The target is an ABM domain-containing protein from bacteria.

Target sequence: MNTQPIHVFAKWQVKPAHLETVLGLLPEVVHQSTSEKGNLFYQIHQDNADPNVLILFEGYTDETALQDHRDSHYFQNIVIAQIVPLLEKRELNLTTPMSL

Starting nanobody binder, numbered sequentially along the chain: QVQLQESGGGLVQAGGSLRLSCAASERTLGRWGTGWYRQAPGKEREFVATIAAHDGDVYADSVKGRFTISRDNAKNTVYLQMNSLKPEDTAVYYCAADYYEYERPGIYWGQGTQVTVSS

Modelled complex:
């Protein structure tokens, strides 16, 4: 029943002093995420009004694929260990694409 | 709602040990990455250790070999065993869970527990 794709919208407000550090970490995150079997896409956008705001749009085939992403060593070692401490805040929306 | 409660902090002499616990109000810690961060006075919060639900653990360089993170799924609790403590480890220690449930995704933080290491 839970085989619908999951789309993740994330908003990272980066501490201004640390933007360059976070940007430097992103290529490895994107490379590793898009190499996962259950990843559909991983796109990072910089807000036009505030360059310290990053908006992520990610796709996973199902809940298991999302769990595998979060459990990965690279996610824990880069996102959790290095990026999260450099954020002012992190917002997430887990969504299901609608068939319209 | 997910609520996290740290315990096990206190005052200890340098070289001593403490074990911190992080208990969740819901059965969530077995499915989510859970970690420890710390903040000393006048400093930014820094990463200490994390344990993934189905993969290994990651440690800050400053604590490798001295701290061990572990999980007891039956008790819905994550532990941080801190050995060979140094005055530099003095901080408020926070538990955090990276919660990816449809209703309320995000990082949830505990209130913190004080660890003080005297020389």
């Amino acid at each position: 029943m839970n085989t619908q794709p999951i789309h993740v919208f994330a908003k990272w407000q980066v501490k201004p002093a640390h933007l360059e550090t976070v940007l430097g970490l992103l290529p490895e995150v994107v490379h590793q995420s898009t190499s996962e079997k259950g990843n559909l896409f991983y796109q990072i956008h910089q807000d036009n009004a505030d360059p310290n705001v990053l908006i992520l749009f990610e796709g996973y085939t199902d809940e298991t694929a999302l769990q595998d992403h979060r459990d990965s060593h690279y996610f824990q070692n880069i996102v959790i260990a290095q990026i999260v401490p450099l954020l002012e805040k992190r917002e997430l929306n887990l969504t299901t694409p609608m068939s319209l | 709602q997910v609520q996290l409660q740290e315990s096990g902090g206190g005052l200890v002499q340098a070289g001593g040990s403490l074990r911190l616990s992080c208990a969740a109000s819901e059965r969530t810690l077995g499915r989510w990455g859970t970690g420890w961060y710390r903040q000393a006075p006048g400093k930014e919060r820094e990463f200490v250790a994390t344990i993934a639900a189905h993969d290994g653990d990651v440690y800050a360089d400053s604590v490798k070999g001295r701290f061990t993170i572990s999980r007891d799924n039956a008790k819905n609790t994550v532990y941080l065993q801190m050995n060979s403590l140094k005055p530099e480890d003095t901080a408020v220690y926070y538990c955090a869970a990276d919660y990816y449930e449809y209703e309320r995704p995000g990082i949830y933080w505990g209130q913190g527990t004080q660890v003080t290491v005297s020389s």

All structures and binding effects described here come from computation, not from experiment.

## Round 1: W32->N + Y100->Q

In the binder's CDR3 loop, Y100 lies against target L66, R70, L92 and L94 and hydrogen-bonds to R90, while W32 in CDR1 grazes target R70. What happens when W32->N + Y100->Q turns both rings into amides?

Predicted affinity decreases, so the starting design remains the baseline, the best design so far. N32 has no stable contact, and Q100 keeps only target L66 and R70. Lost aromatic surface probably matters, though the substitutions cannot be judged separately.

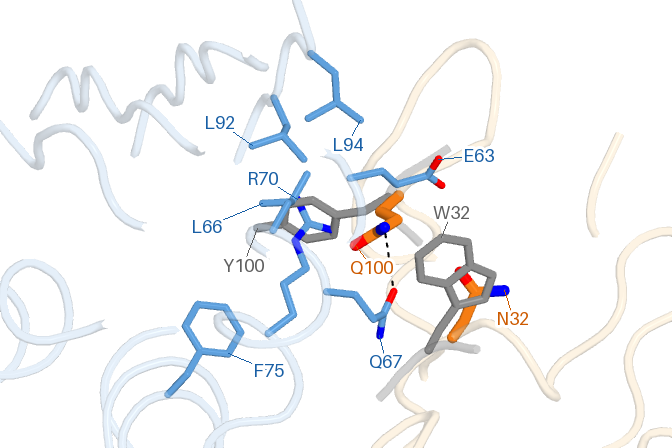
W32->N + Y100->Q, with old side chains in gray, new ones in orange and target residues, including L66, R70, L92 and L94, in blue. Throughout, dashed lines are the polar contacts of just the one model drawn; only those that persist from model to model count as bonds in the text.

## Round 2: G106->R

G106 in CDR3 only brushes target L92. What does G106->R do by adding a long, charged side chain?

The modelled interaction gets much weaker, and the binder can no longer be placed reliably. Arginine may crowd the loop or be repelled by target R90.

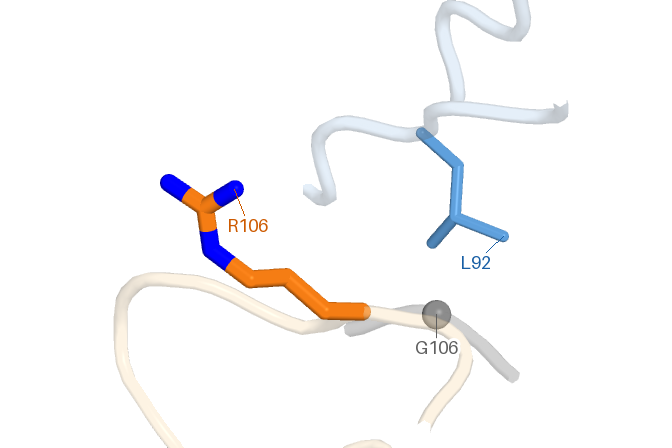
G106->R beside target L92.

## Round 3: G33->A + P105->L

Binder G33 sits at the fringe of target R70 and Q76, and binder P105 rests on target L92 and L94. How does the added bulk of G33->A + P105->L fare?

It is expected to hurt. A33 skims target D71 and Q76, and L105 keeps both leucines while reaching target V8 and R70. However, T50, A52 and H54 in CDR2 each lose a contact, which suggests that a gain on one side unsettles the other.

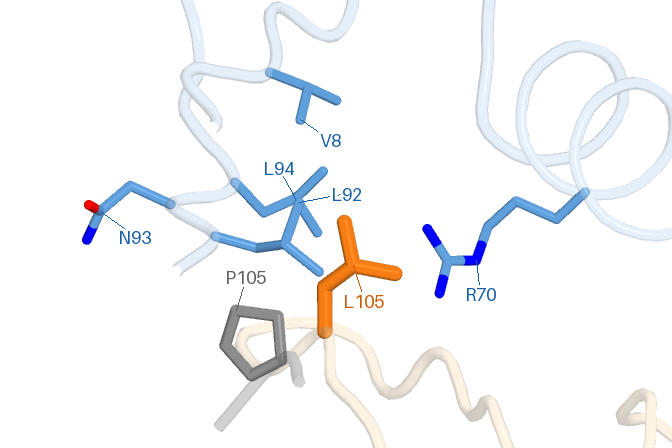
P105->L with target V8, R70, L92, N93 and L94.

## Round 4: R31->I + Y99->N

Binder R31 makes a backbone hydrogen bond to target Q67, and binder Y99 lightly touches target R70. What follows from R31->I + Y99->N?

Predicted affinity decreases. Neither new residue holds a contact, binder D98 leaves target I80, and binder Y102 leaves target I6 and L94. One or both original residues may help position the loops.

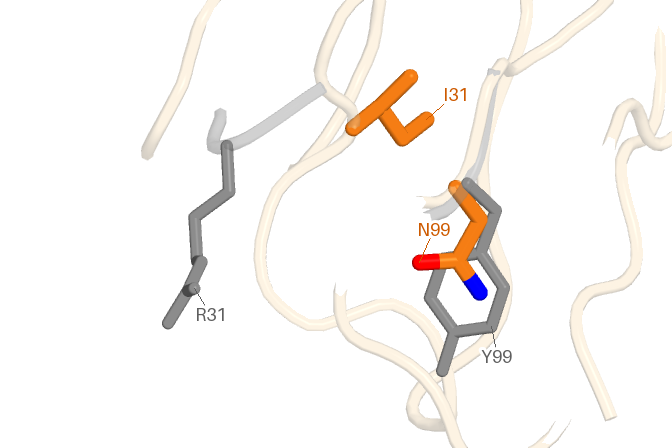
R31->I + Y99->N, with the old binder overlaid on the new pose and no target residue near enough to draw.

## Round 5: D55->R

D55 in CDR2 just reaches another acid, target D71. Does reversing its charge with D55->R make a difference?

Predicted affinity is about the same, and the baseline keeps D55. R55 does settle against target D71, but perhaps the cost of restraining a flexible side chain offsets the attraction.

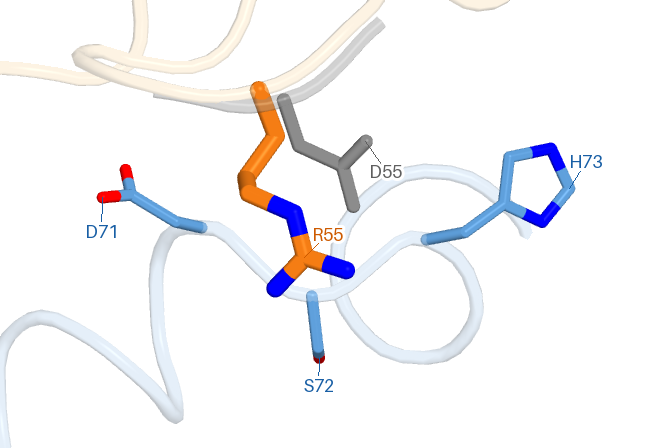
D55->R near target D71, S72 and H73.

## Round 6: D98->G

D98 in CDR3 forms a salt bridge with target R90, contacts I80 and makes a backbone hydrogen bond to R70. What if D98->G removes its side chain?

Predicted affinity decreases sharply, and no dependable pose emerges. The likely cause is the loss of a negative charge beside two target arginines, possibly compounded by a looser loop.

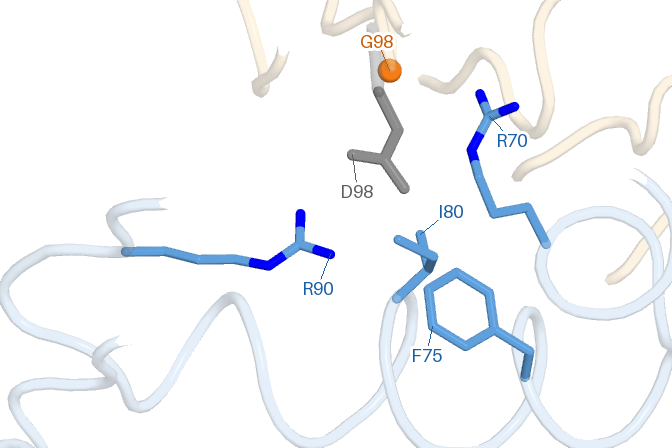
D98->G overlaid on the earlier pose, with target R70, F75, I80 and R90.

## Round 7: A53->V

A53 in CDR2 hydrogen-bonds to target D71 through its backbone. How does the design respond to the larger side chain of A53->V?

The modelled interaction gets weaker. The bond survives, but binder D98 loses target I80 and binder Y102 loses target I6. The local contacts do not explain the result, though branched valine might shift how the binder sits.

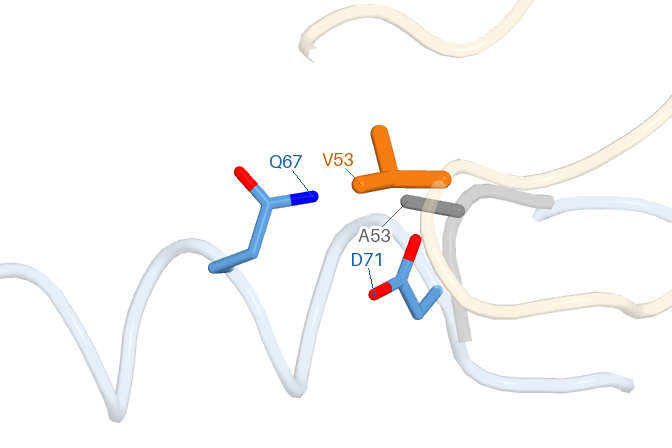
A53->V beside target Q67 and D71.

## Round 8: R31->Y

Binder R31 also uses its backbone, to bond with target Q67. What comes of placing a ring here with R31->Y?

This substitution is expected to hurt. Y31 merely grazes target Q67, binder D98 and Y100 rearrange their bonds to the target arginines, and binder Y102 loses target I6. Arginine may better support the CDR1 shape that presents the backbone, since isoleucine also lacks the bond in round 4.

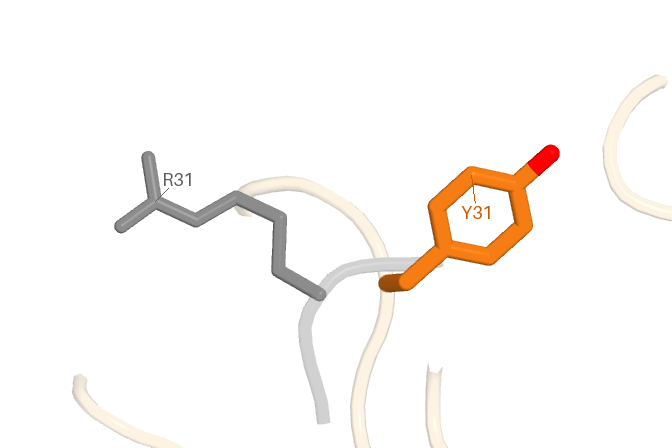
R31->Y, with no target residue close enough to show.

## Round 9: G106->S

Binder G106 has only its glancing contact with target L92. What does a small polar side chain, G106->S, do here?

Predicted affinity decreases. S106 makes only faint contact with target R90 and L92, while binder E44 gains target H18 and binder Y102 loses target I6. Since even serine carries a cost, the loop may need the compactness or backbone freedom of glycine.

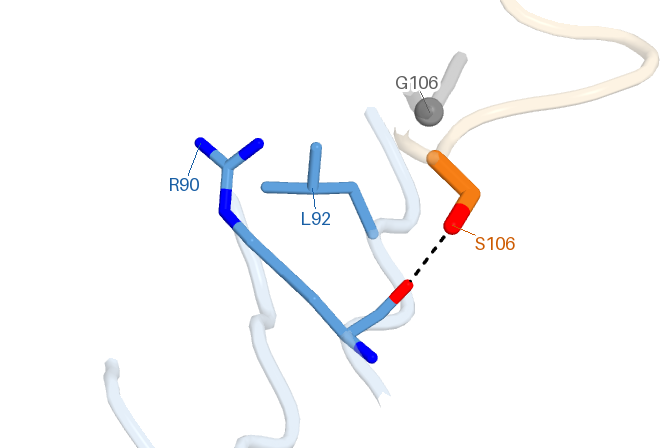
G106->S with target R90 and L92.

## Round 10: T50->V + D98->K

T50 in CDR2 hydrogen-bonds to target Q76 and lies against Q76 and I80, while binder D98 engages target R70, I80 and R90. Where does T50->V + D98->K take the design?

The modelled interaction gets far weaker, with no trustworthy pose. Lysine plausibly repels the target arginines, but valine also removes a hydrogen-bonding hydroxyl, so both may contribute.

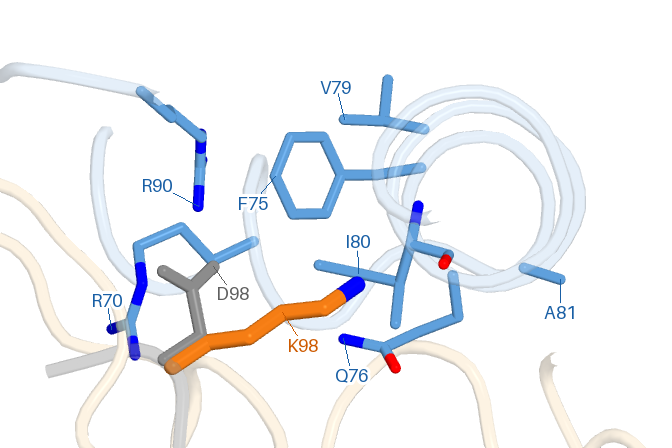
D98->K overlaid on the earlier pose, among target residues including R70, Q76, I80 and R90.

## Round 11: G33->W + Y102->G

G33 in CDR1 hardly reaches target R70 and Q76, whereas Y102 in CDR3 rests on target I6, E63 and L94. What happens when G33->W + Y102->G adds a ring to one loop and takes one from the other?

Predicted affinity increases, and both substitutions enter the baseline. W33 meets target I80, G102 has no lasting contact, and binder W109 gains target V84. Binder D98 gives up target I80 and its backbone bond to R70, and binder Y100 loses its bond to target R90. Covering the hydrophobic helix surface may outweigh these losses, but this round does not separate the two substitutions.

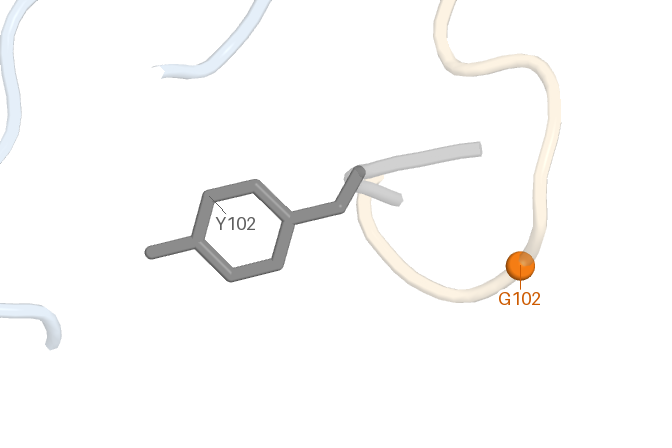
Y102->G, with the old binder overlaid on the new pose and no target residue within drawing range.

## Round 12: G106->R

In the new baseline, binder G106 still only brushes target L92. How does G106->R behave in this setting?

It is expected to hurt. R106 finds no steady partner, and the binder's framework residues Y37 and W109 both lose target V84. A side chain here seems to disturb the neighbouring packing without adding any of its own.

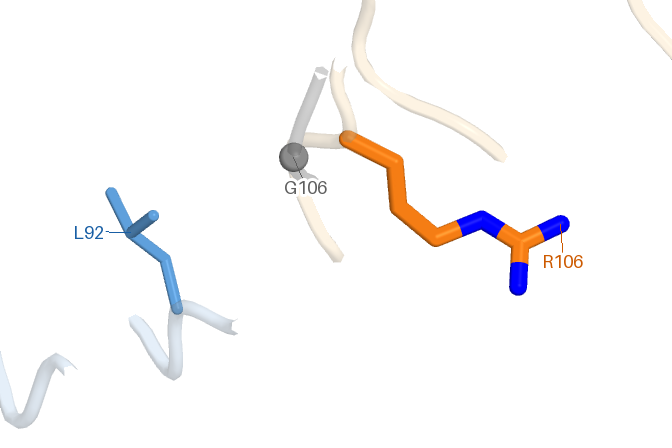
G106->R next to target L92.

## Round 13: D98->I

The contacts of binder D98 now come down to its salt bridge with target R90. What does the hydrophobic substitution D98->I bring?

Predicted affinity decreases steeply, and the binder's placement becomes uncertain. Together with the glycine and lysine variants, this points to a need for negative charge that bulk cannot meet.

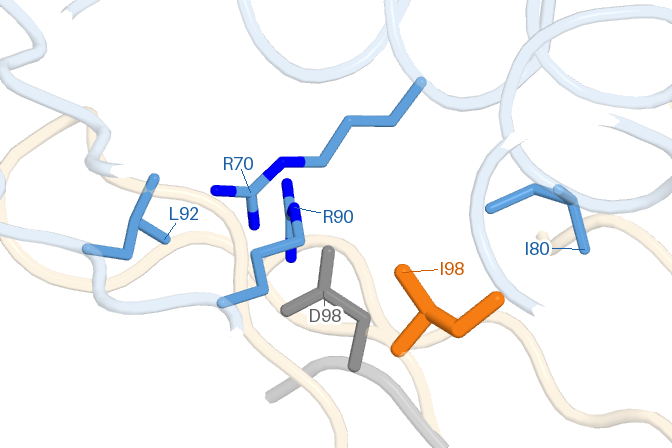
D98->I overlaid on the earlier pose, with target R70, I80, R90 and L92.

## Round 14: W33->M

Binder W33 leans on target I80. How does a flexible hydrophobic chain, W33->M, compare?

The modelled interaction gets weaker. M33 touches target F75, Q76 and I80, yet binder W32 loses target R70, binder T50 loses its hydrogen bond to target Q76, and binder I107 loses target R90. The rigid tryptophan ring may brace its surroundings in a way methionine cannot.

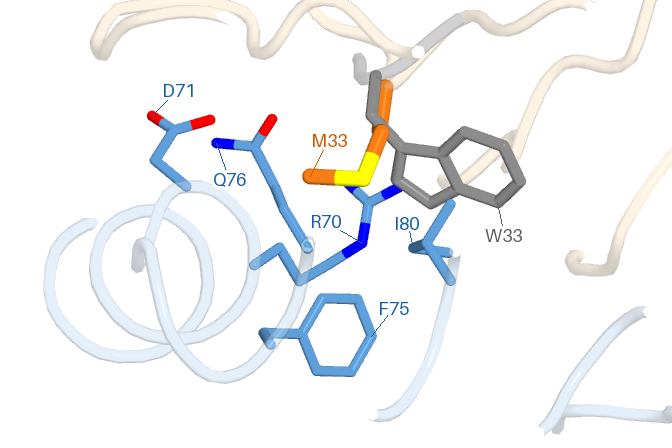
W33->M among target R70, D71, F75, Q76 and I80.

## Round 15: W33->V

The baseline still has binder W33 against target I80. What about a compact, branched side chain, W33->V?

This is expected to hurt badly. V33 only skims target R70, D71 and I80, and binder W32 loses target R70, although binder Y100 regains target R90 and L92. Valine is probably too short to fill the space that tryptophan occupies.

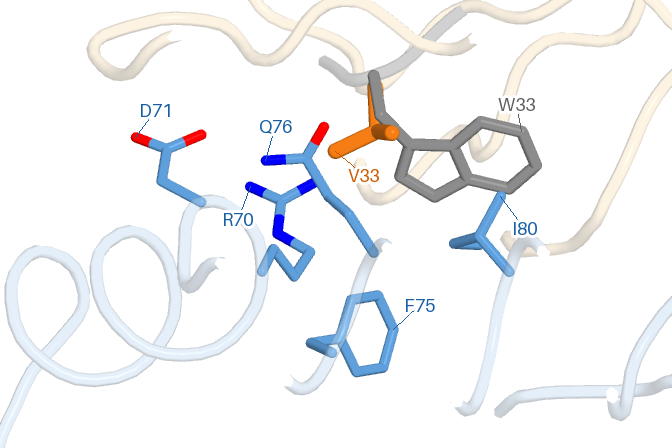
W33->V with target R70, D71, F75, Q76 and I80.

## Round 16: I107->D

I107 in CDR3 lies against target V84 and R90. What results when I107->D exchanges a hydrophobic side chain for an acid?

The modelled interaction gets stronger, and D107 joins the baseline. It stays against target R90 but leaves V84, and binder Y100 loses target L94. A negative charge near arginine is a plausible explanation, although D107 shows no salt bridge.

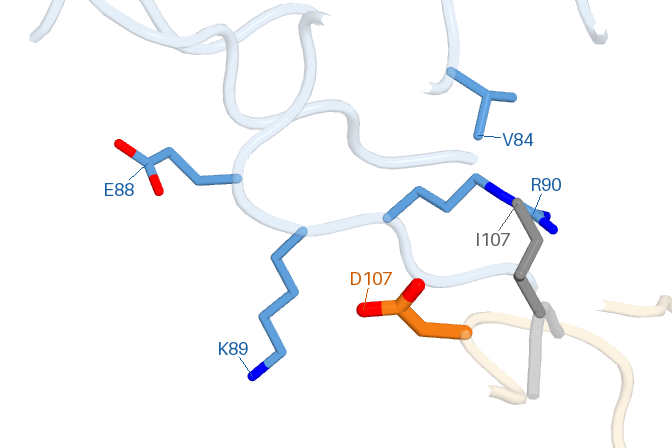
I107->D with target V84, E88, K89 and R90.

## Round 17: I51->Q

I51 in CDR2 has only marginal contact with target Q76. Does making it polar with I51->Q matter?

Predicted affinity decreases greatly. Q51 remains marginal, but binder A53 and H54 both lose their hydrogen bonds to target D71. New contacts, including a salt bridge from binder E44 to target K15, do not compensate. This isoleucine usually faces a nanobody's core, so it probably holds CDR2 in shape.

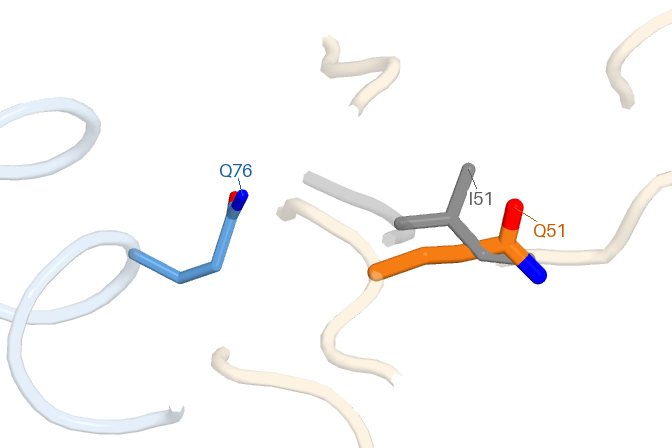
I51->Q near target Q76.

## Round 18: P105->I

Binder P105 sits on L92 and L94 of a target strand. What is the effect of P105->I, which stays hydrophobic and frees a backbone NH?

The modelled interaction gets much weaker. I105 keeps both leucines and adds a backbone-to-backbone hydrogen bond with target L92. Binder Y100 regains target L94, while binder W32 loses a hydrogen bond to target Q67. These contacts hardly explain so large a drop, but proline's rigidity may set the loop's shape, which would also fit round 3.

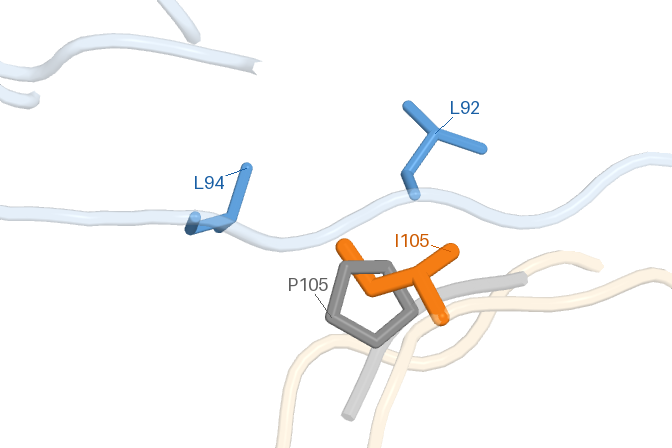
P105->I against target L92 and L94.

## Round 19: G106->R

With D107 beside it, binder G106 now makes a backbone hydrogen bond to target R90. What does G106->R do in these surroundings?

Predicted affinity decreases, and the baseline keeps glycine. R106 loses the bond and holds no other contact, though binder A52 gains target D71. Glycine again appears to allow a close fit that side chains disrupt.

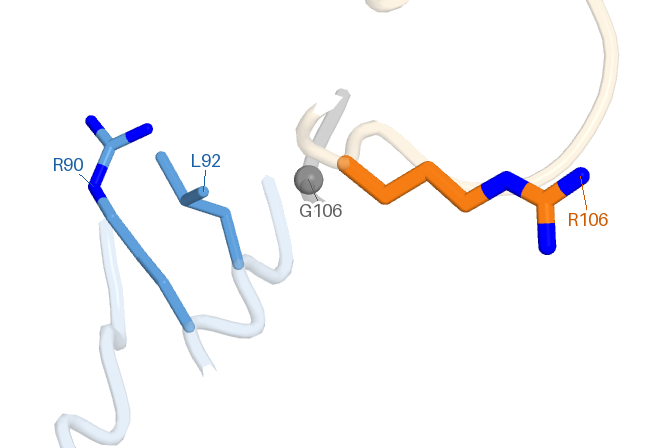
G106->R with target R90 and L92.

## What does this target want from a binder?

The best design is the baseline from round 16, carrying G33->W + Y102->G + I107->D. Its predicted affinity is far higher than that of the start, and its interface is modelled with confidence.

Its sequence is: QVQLQESGGGLVQAGGSLRLSCAASERTLGRWWTGWYRQAPGKEREFVATIAAHDGDVYADSVKGRFTISRDNAKNTVYLQMNSLKPEDTAVYYCAADYYEGERPGDYWGQGTQVTVSS

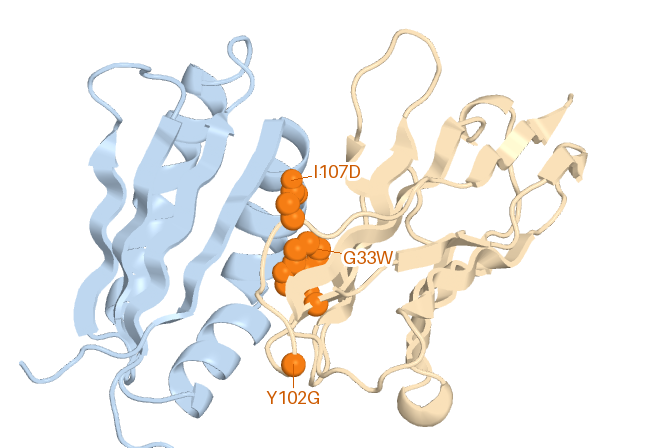
The whole final complex, with the target in pale blue, the binder in pale orange and side chains that differ from the start as orange spheres.

The predictions favor acids facing the target's arginines. Binder D98 forms salt bridges with target R70 and R90, and every variant lacking it has much lower predicted affinity. At binder position 107, also beside target R90, aspartate is preferred to isoleucine.

They also favor aromatic cover for the hydrophobic helical surface. Binder W33 lies on target I80, where methionine and especially valine are poorer replacements. The framework contributes too, with F47 on target A81, Y37 on target V84 and P85, and W109 on target V84. Elsewhere, binder W32 rests on target L66, R70 and L94 and hydrogen-bonds to Q67, while CDR2 meets target Q76 through T50, A52 and V58 and bonds to target D71 through A53 and H54.

Finally, the predictions favor keeping the binder residues that seem to shape the loops: arginine at 31, hydrophobic isoleucine at 51, small alanine at 53, proline at 105 and glycine at 106. They argue against removing the acid at 98, shrinking the tryptophan at 33 or adding a side chain at 106. Extra contacts alone are a poor guide, since M33 and I105 both gain them while predicted affinity decreases.